Researcher: The site centres on a helical glutamate that faces a cluster of antibody arginines. The target is an HTH IS21-type domain-containing protein from Faecalibacterium sp. An77, and the binder is an antibody Fv.

Target: MIRSGLILMIKDLAGKGKSAYAIGQEIGISKNTARKYMEQADRQHGLKGVSKGSKLDPYKPQLNEWMGQGIFNCVVLLERLRELGYDGGMSILKAYVHPYRPAKAAPAIS

Starting design: VH: QVQLVQSGAELKKPGSSVKVSCKASGYTFTKHNMNWVKQAPGQGLEWIGRIRPADDRIHYNQDFKDKATLTVDKSTNTAYMELSSLRSEDTAVYYCARRPGIAITDWGQGTLVTVSS VL: DIQMTQSPSTLSASVGDRVTITCKASENVFMFGSWYQQKPGKAPKLLIYGISKLQTGVPSRFSGSGSGTDFTLTISSLQPDDFATYYCGQISVTSNTFGQGTKVEVK

The two are predicted to dock like this:
């Protein structure tokens, strides 16, 4: 199941001002499907305020994919991000990942 | 302001080796990956590998793991690529390239390595 | 092992034409797609990163769009300086891959 990861990607792109068409093109879904998830992301979005860009921003879609695969260990995630050129700290990463951690680890199903 | 200055052209015999240097300036050398890219005459770009200077973490293209050796000298802000057992198909322009994030932003001027009998 | 396929391989165009070059990736590259321009005897130059972000100093007639599996470089009105070879690129945790290149030449 990748619904929460997909919603996160759509929300990130929408927050950058991208249209449903642009989001659909970027993540490989139709504009109508992107619009559907944009509406769903708005309902699920907490009161997270507008933030300045962070060093993590270009890596968030990959992070969302890894979290959708059940990977939440920030030591593992940070090492992978280092390979992709992330030069930010663990604190930024933990802050991003924390809201998405499950209360308990779920069994992996592939 | 970022500059990558590579060593000069090399003319080599088959079976020999060559070490290409890439001196970096204008940024903190240890903060960013250094890539090496091959371009044979009339051909496209082929990634050789990258090295992270802070801890010498290296990834090689499998096609080059027995051909290329990547190193850095942090005291001189210089990256090196050594090619061993040179053959005619190793004739190419070789680039060093800095990747500070998700894309290569700076390229060296290229080093032509010619392998001929 | 991400493979990058560009189309077309060669494109003949005139000044003022809208030029579109596409890159298909064998796997989702997320935001890690980029476009480079190379002229004969010169090193490549970054044009677009993050699929759609214009690199500083690159003219606004260049744009990127698409997805992590199919992304596009567009030149809205081709200029004489734009006759060159264009490469898409991507990164992953373990590798970089380039497309085979698209030569844009004078019609």
């Amino acid at each position: 199941m990748i619904r929460s990861g997909l919603i996160l990607m759509i929300k990130d792109l929408a927050g950058k001002g991208k249209s449903a068409y642009a989001i659909g093109q970027e993540i490989g879904i139709s504009k109508n499907t992107a619009r559907k998830y944009m509406e769903q992301a708005d309902r699920q979005h907490g009161l997270k305020g507008v933030s300045k860009g962070s060093k993590l921003d270009p890596y968030k879609p990959q992070l969302n994919e890894w979290m959708g695969q059940g990977i939440f260990n920030c030591v593992v995630l940070l090492e992978r991000l280092r390979e992709l050129g992330y030069d930010g700290g663990m604190s930024i990463l933990k802050a991003y990942v924390h809201p998405y951690r499950p209360a308990k680890a779920a069994p992996a199903i592939s | 302001q970022v500059q990558l200055v590579q060593s000069g052209a090399e003319l080599k015999k088959p079976g020999s080796s060559v070490k290409v240097s890439c001196k970096a300036s204008g940024y903190t050398f240890t903060k960013h990956n250094m890539n090496w890219v091959k371009q044979a005459p009339g051909q496209g770009l082929e990634w050789i590998g990258r090295i992270r200077p802070a801890d010498d973490r290296i990834h090689y293209n499998q096609d080059f793991k027995d051909k290329a050796t990547l190193t850095v000298d942090k005291s001189t802000n210089t990256a090196y690529m050594e090619l061993s057992s040179l053959r005619s198909e190793d004739t190419a322009v070789y680039y060093c390239a800095r990747r500070p994030g998700i894309a290569i932003t700076d390229w060296g001027q290229g080093t032509l390595v010619t392998v001929s009998s | 092992d991400i493979q990058m396929t560009q189309s077309p391989s060669t494109l003949s165009a005139s000044v003022g034409d809208r030029v579109t070059i596409t890159c298909k990736a064998s796997e989702n590259v997320f935001m890690f797609g980029s476009w480079y321009q190379q002229k004969p005897g010169k090193a490549p130059k970054l044009l677009i990163y993050g699929i759609s972000k214009l690199q500083t100093g690159v003219p606004s007639r260049f744009s990127g769009s698409g997805s992590g599996t199919d992304f596009t470089l567009t030149i809205s009105s081709l200029q004489p300086d734009d006759f060159a070879t264009y490469y898409c690129g991507q990164i992953s945790v373990t590798s970089n891959t380039f497309g085979q290149g698209t030569k844009v030449e004078v019609k």

How do they meet?

Modeller: All structures and binding outcomes here are computed, not measured. Numbering runs sequentially along each chain; H: and L: mark the binder's heavy and light chains, and unprefixed residues are the target's.

That glutamate, Glu83, forms salt bridges with H:Arg50 and H:Arg57 and a hydrogen bond with H:His59. Nearby Glu79 pairs with H:Arg52 and H:Arg57. The light chain covers a more nonpolar surface around Leu84, Trp66 and Pro61, while H:Ile102 rests on Pro58 and Tyr59.

Researcher: After L:V93L, how well does the antibody bind?

Modeller: Better than the starting design, by prediction, so this mutant becomes the running best. The valine in CDR-L3 lies against Trp66, Glu83 and Leu84. Leucine keeps those contacts and also reaches Arg80, which may account for the gain.

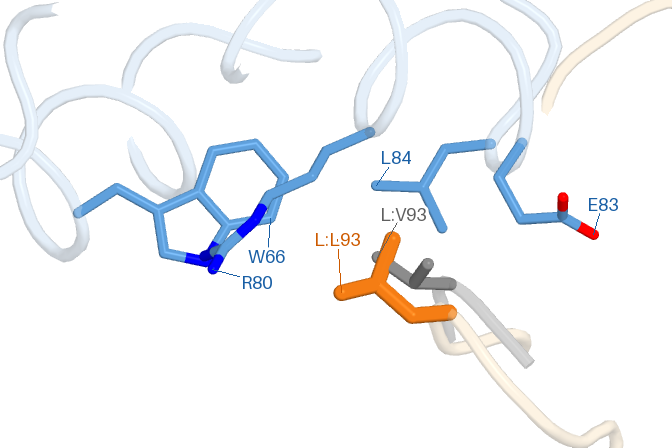
L:V93L, with the old side chain gray, the new one orange, and target residues Trp66, Arg80, Glu83 and Leu84 blue. Throughout, dashed lines are the polar contacts of just the one model drawn; the description keeps to bonds found in a majority of the models.

Researcher: Does L:F32E impair binding?

Modeller: Yes, predicted binding is severely impaired. This CDR-L1 phenylalanine sits against Tyr59, Gln62 and Leu84, whereas the mutant has no reliable placement on the target. A carboxylate is probably poor cover for nonpolar Leu84. Phenylalanine stays.

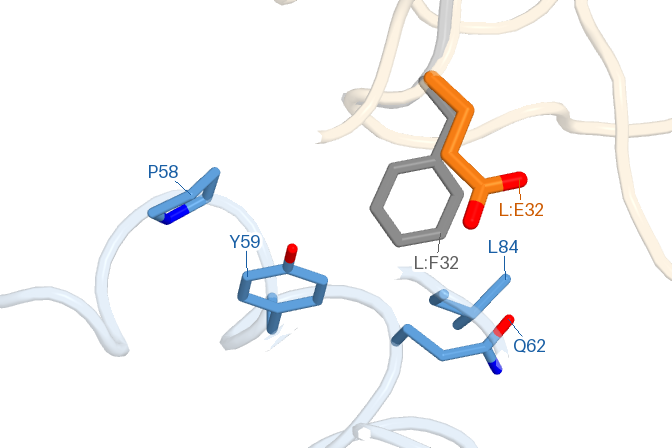
L:F32E overlaid on the earlier design's pose, with target Pro58, Tyr59, Gln62 and Leu84.

Researcher: Should I expect H:R99Y with L:F32Y to leave binding intact, or change it?

Modeller: Expect a large change for the worse, so neither is kept. H:Arg99 in CDR-H3 hydrogen-bonds to the backbone of Glu83 and Leu84, and L:Phe32 also touches Leu84. With both tyrosines, the binding arrangement becomes uncertain. Either could crowd this area, but their effects cannot be separated.

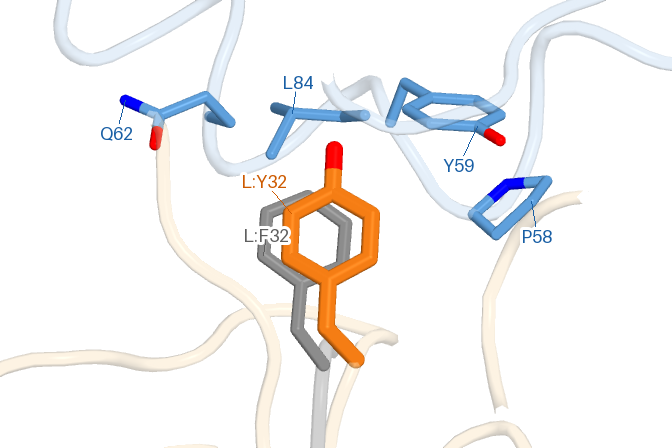
L:F32Y overlaid on the earlier design's pose, with target Pro58, Tyr59, Gln62 and Leu84.

Researcher: What is the verdict on L:I91W?

Modeller: Strongly detrimental in the prediction, and it is dropped. The CDR-L3 isoleucine nestles against Leu84, and no convincing complex emerges with tryptophan. Both are hydrophobic, so the likely problem is room for the indole ring.

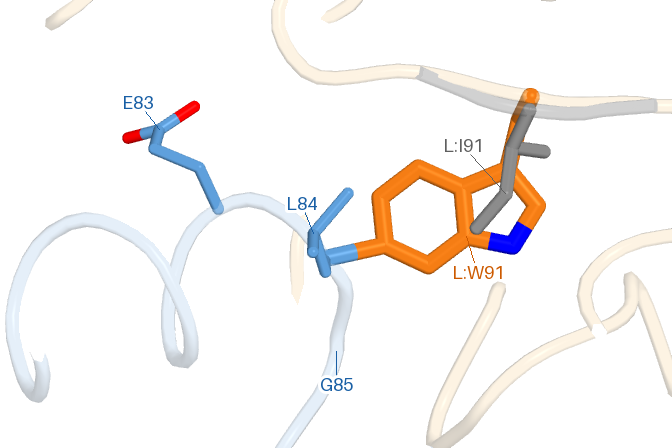
L:I91W beside target Glu83, Leu84 and Gly85.

Researcher: Can L:M31E be regarded as beneficial for engaging the target?

Modeller: Yes, it is predicted to help, and it joins the running best. Methionine and glutamate both lean on Pro61 from CDR-L1. No new salt bridge appears, so the contacts leave the gain unexplained.

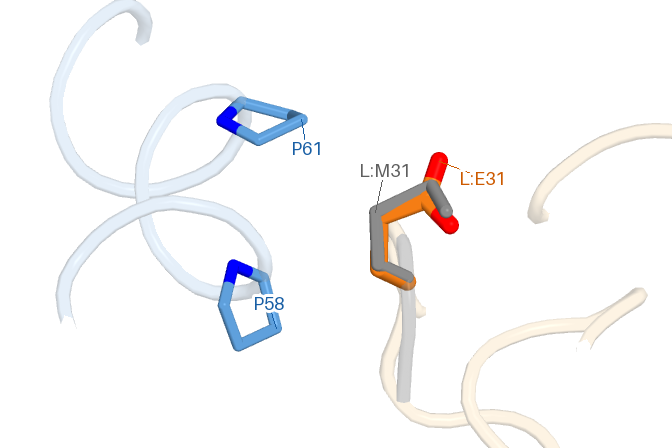
L:M31E beside target Pro58 and Pro61.

Researcher: What does L:S52T do to complex formation?

Modeller: It is predicted to leave it about the same, and is set aside. Neither residue makes a lasting target contact from CDR-L2. Elsewhere L:Glu31 gains Pro58, while H:Arg57 loses its bridge to Glu79 and H:His59 its packing against Glu83.

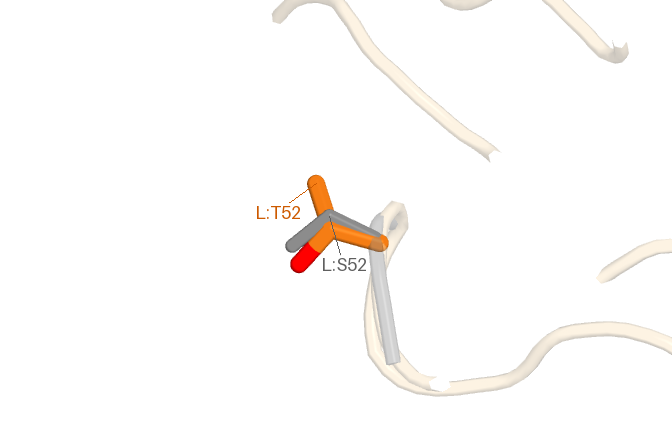
L:S52T, with no target residue near enough to draw.

Researcher: How well does it bind after H:R52N with H:P100T?

Modeller: Far less well, according to the prediction, so both are discarded. H:Arg52 in CDR-H2 bridges to Glu79 and Glu83 in the running best, while H:Pro100 in CDR-H3 only grazes Gly85. The mutant cannot be positioned with confidence. Losing the charge pairing is a plausible cause, but removing proline could also reshape its loop.

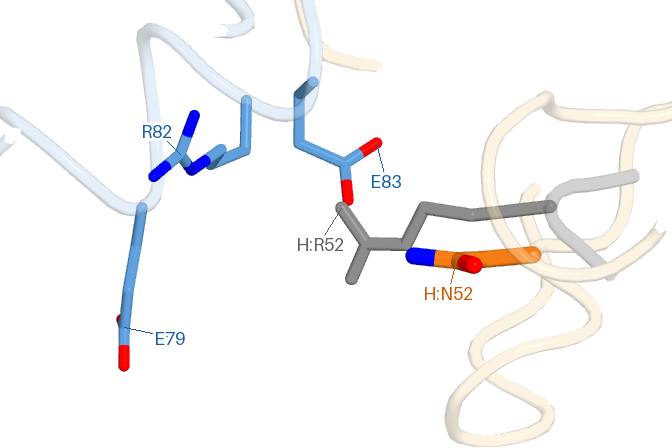
H:R52N beside target Glu79, Arg82 and Glu83.

Researcher: Does H:D55N with L:G33L impair binding?

Modeller: No, it improves predicted binding, and both enter the running best. Neither position, in CDR-H2 and CDR-L1 respectively, steadily touches the target before or after, though L:Glu31 gains Pro58. Removing a negative charge near the arginines or adjusting the light-chain loop might help indirectly, but neither mutation can be credited alone.

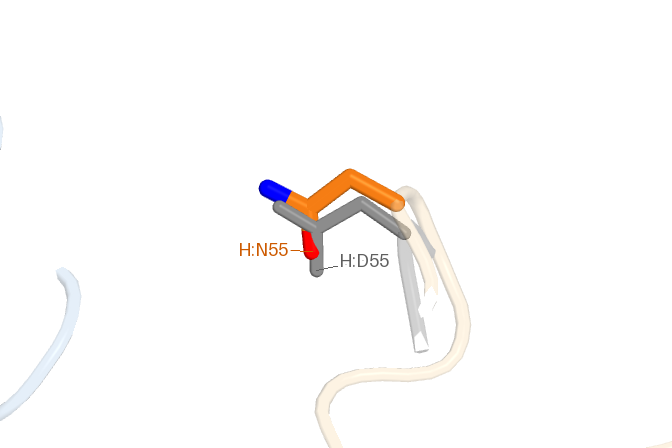
H:D55N, with no target residue near enough to draw.

Researcher: Would L:F30V leave binding intact, or change it?

Modeller: Modelled binding changes greatly for the worse, so phenylalanine stays. Its ring in CDR-L1 spans Pro61, Gln62 and Glu65, while valine holds no stable contact, presumably being too short. L:Glu31 also loses Pro58, and H:Lys31 comes close to the similarly charged Lys55.

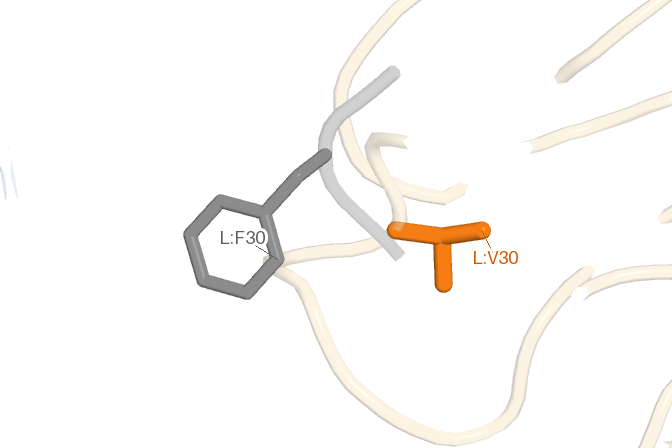
L:F30V, with the old binder overlaid on the new pose and no target residue near enough to draw.

Researcher: And the verdict on H:H59F with L:F32K?

Modeller: Neutral, as computed, and the running best stands. In CDR-H2, phenylalanine gives up histidine's hydrogen bond to Glu83 and merely brushes it. L:Lys32 loses the ring's contact with Tyr59 but hydrogen-bonds to Gln62 and still covers Leu84, probably with its long hydrocarbon stem. L:Glu31 loses Pro58. Gains and losses may be cancelling.

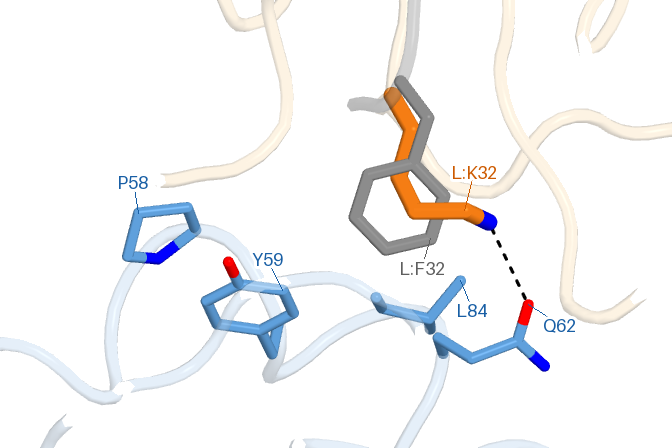
L:F32K beside target Pro58, Tyr59, Gln62 and Leu84.

Researcher: Can the reversal L:L93V be counted as beneficial?

Modeller: No, it is predicted to be inconsequential, so leucine remains. At this stage leucine touches Trp66, Arg80 and Leu84. Valine reaches these plus Glu83, and H:Arg50 gains a hydrogen bond to the Glu83 backbone. Leucine's earlier advantage seems to depend on the surrounding sequence.

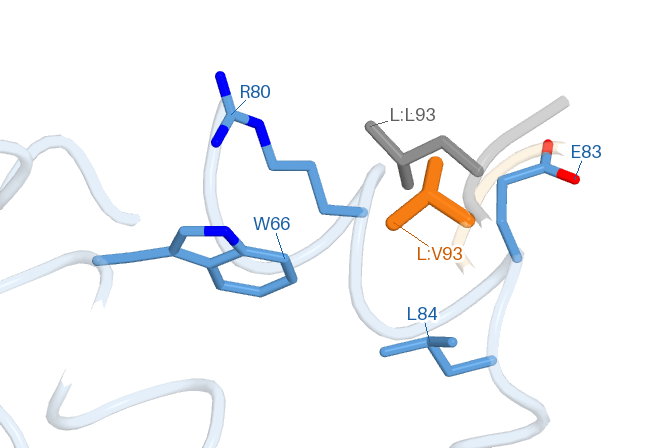
L:L93V beside target Trp66, Arg80, Glu83 and Leu84.

Researcher: What is predicted for complex formation with H:D56G?

Modeller: It is expected to be essentially unaffected, and the mutation is not adopted. Neither aspartate nor glycine engages the target consistently from this CDR-H2 position.

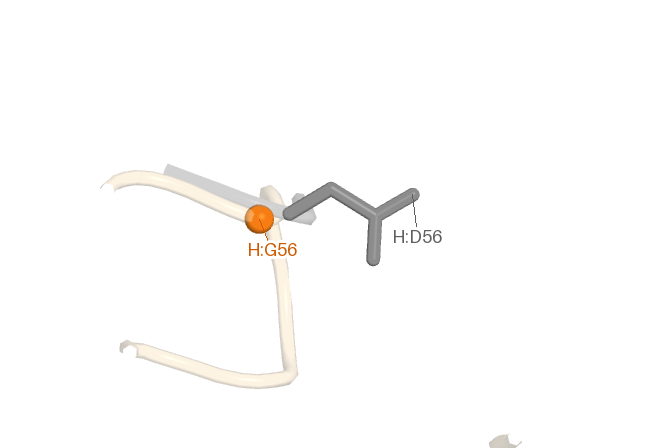
H:D56G, with no target residue near enough to draw.

Researcher: After H:R99Q, how well does it bind?

Modeller: About as well as before, by prediction, so the running best is unchanged. Arginine's hydrogen bonds to the target backbone give way to glancing contact with Glu83, Leu84 and Gly85. L:Leu93 loses Leu84, and H:Lys31 approaches Lys55. However, H:His32 now touches and hydrogen-bonds to Asp87, which may compensate.

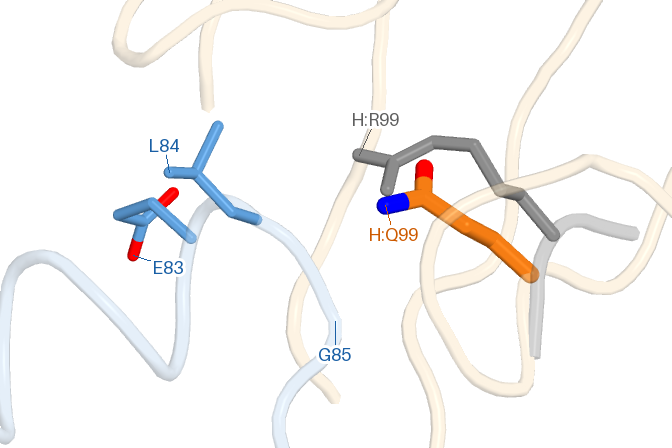
H:R99Q beside target Glu83, Leu84 and Gly85.

Researcher: Is binding impaired by L:F32S?

Modeller: Yes, modelled binding suffers badly, and the mutant is dropped. The ring's contacts with Tyr59, Gln62 and Leu84 are replaced by no dependable bound arrangement. Serine is probably too small and polar to cover Leu84 as phenylalanine or lysine can.

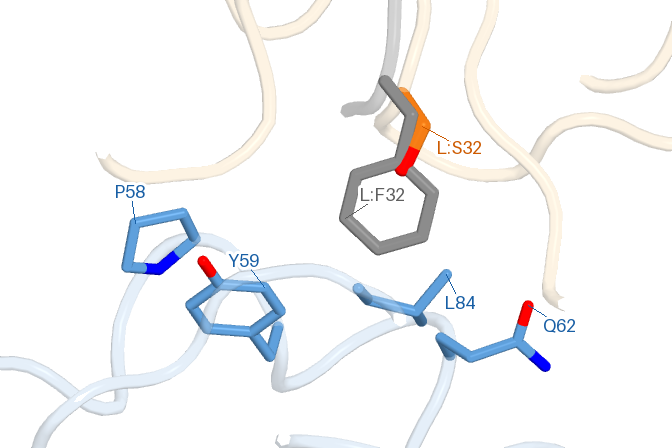
L:F32S beside target Pro58, Tyr59, Gln62 and Leu84.

Researcher: Should I expect H:R99Q, L:F32I, L:S52T and L:L93V together to preserve binding, or change it?

Modeller: Expect a change for the better, and all four pass into the running best. H:Gln99 now makes the hydrogen bonds to the Glu83 and Leu84 backbone that arginine provides. L:Ile32 keeps Leu84 but gives up Tyr59 and Gln62. L:Val93 adds Glu83 to leucine's contacts, and L:Thr52, like serine, has no steady partner.

Elsewhere, H:His32 hydrogen-bonds to Asp87, H:Lys31 touches Asp87 while nearing Lys55, and L:Glu31 loses Pro58. Three of these mutations are neutral singly, but L:F32I never appears alone, so the gain could come from it or from the combination.

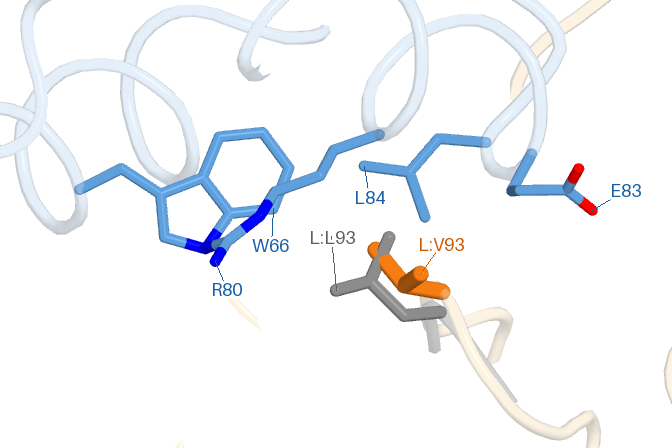
L:L93V with target Trp66, Arg80, Glu83 and Leu84.

Researcher: What is the verdict on H:A54R, H:P100K, L:V93P and L:S95P together?

Modeller: Highly detrimental to predicted binding, and none is kept. Beforehand, L:Val93 lies against Trp66, Arg80, Glu83 and Leu84, H:Pro100 skims Gly85 and Asp87, and H:Ala54 and L:Ser95 lack persistent contacts. The mutant has no trustworthy fit. New prolines might distort CDR-L3, but the heavy-chain mutations could equally be responsible.

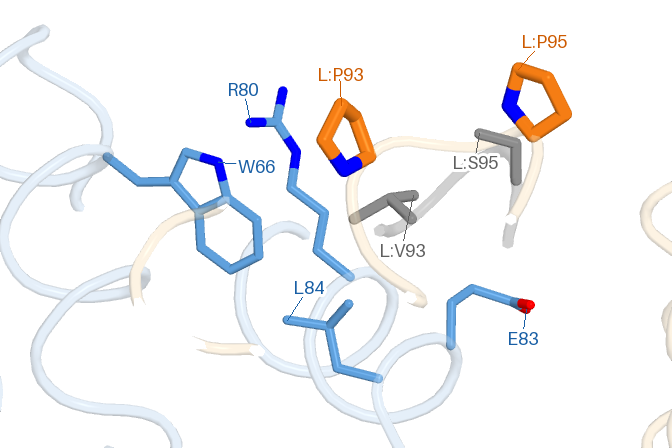
L:V93P and L:S95P overlaid on the earlier design's pose, with target Trp66, Arg80, Glu83 and Leu84.

Researcher: Can H:Q99E be regarded as beneficial?

Modeller: No, it is predicted to be very detrimental, so glutamine stays. The hydrogen bonds to the target backbone vanish, leaving faint contact with Glu83, Leu84 and Gly85. Packing is also lost between H:Arg50 and Glu83, and between L:Val93 and Arg80. Unlike arginine or glutamine, charged glutamate cannot donate a side-chain hydrogen bond, and it probably repels Glu83.

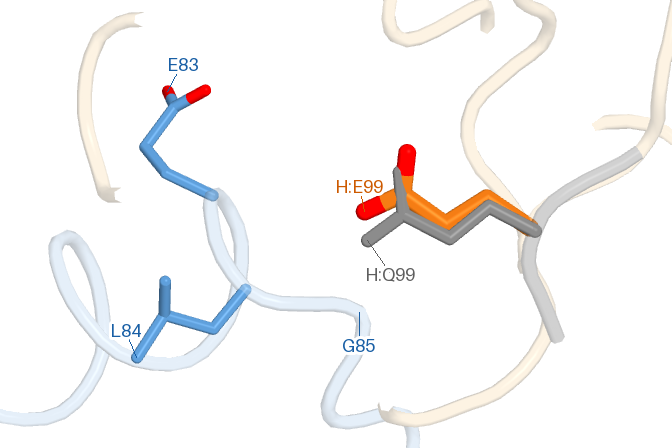
H:Q99E beside target Glu83, Leu84 and Gly85.

Researcher: How would L:F30W affect complex formation?

Modeller: It is predicted to make little difference, so phenylalanine is retained. Tryptophan covers the same Pro61, Gln62 and Glu65, suggesting that either aromatic side chain has the reach valine lacks.

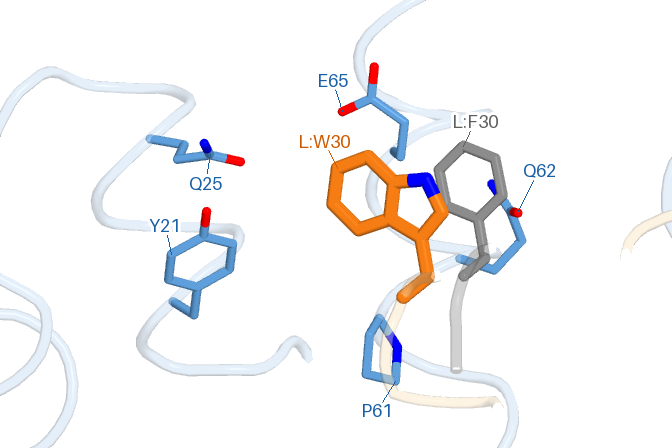
L:F30W beside target Tyr21, Gln25, Pro61, Gln62 and Glu65.

Researcher: Which design comes out best overall?

Modeller: The one carrying H:D55N, H:R99Q, L:M31E, L:F32I, L:G33L and L:S52T, with L:Val93 restored. It is predicted to bind far better than the starting design, and its interface is modelled with confidence.

Final design: VH: QVQLVQSGAELKKPGSSVKVSCKASGYTFTKHNMNWVKQAPGQGLEWIGRIRPANDRIHYNQDFKDKATLTVDKSTNTAYMELSSLRSEDTAVYYCARQPGIAITDWGQGTLVTVSS VL: DIQMTQSPSTLSASVGDRVTITCKASENVFEILSWYQQKPGKAPKLLIYGITKLQTGVPSRFSGSGSGTDFTLTISSLQPDDFATYYCGQISVTSNTFGQGTKVEVK

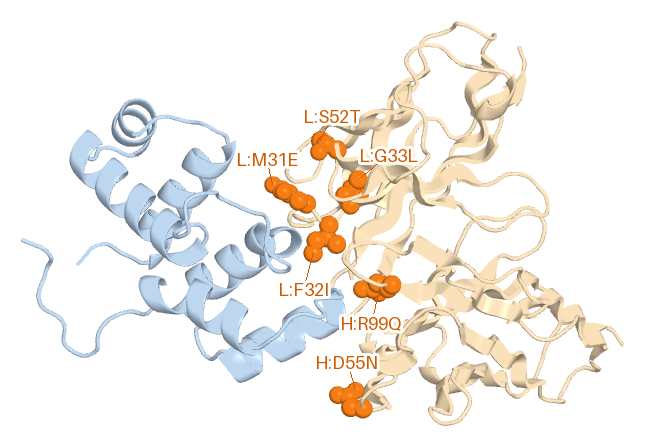
The whole final complex, with the target pale blue, the binder pale orange and side chains that differ from the start as orange spheres.

Researcher: So what does this target want from a binder?

Modeller: The predictions favor positive charge facing Glu79 and Glu83, supplied by H:Arg50, H:Arg52 and H:Arg57, although no mutant isolates their contributions. They favor a hydrogen-bond donor, glutamine or arginine, at H:99 for the backbone of Glu83 and Leu84. In the final model, H:His59 bonds to Glu83, H:Asn33 to the backbone of Arg82 and Glu83, and H:His32 to Asp87.

Around Leu84, they favor nonpolar side chains that fit the space: isoleucine at L:91, valine or leucine at L:93, and isoleucine or phenylalanine at L:32, where lysine is tolerated in one pairing. An aromatic ring at L:30 covers the helix around Pro61, with H:Ile102 on neighbouring Pro58 and Tyr59.

They disfavor glutamate at H:99 or L:32, serine at L:32, valine at L:30 and tryptophan at L:91. The paired tyrosines, the loss of H:Arg52 and prolines in CDR-L3 also call for caution, though that evidence comes only from combined mutations.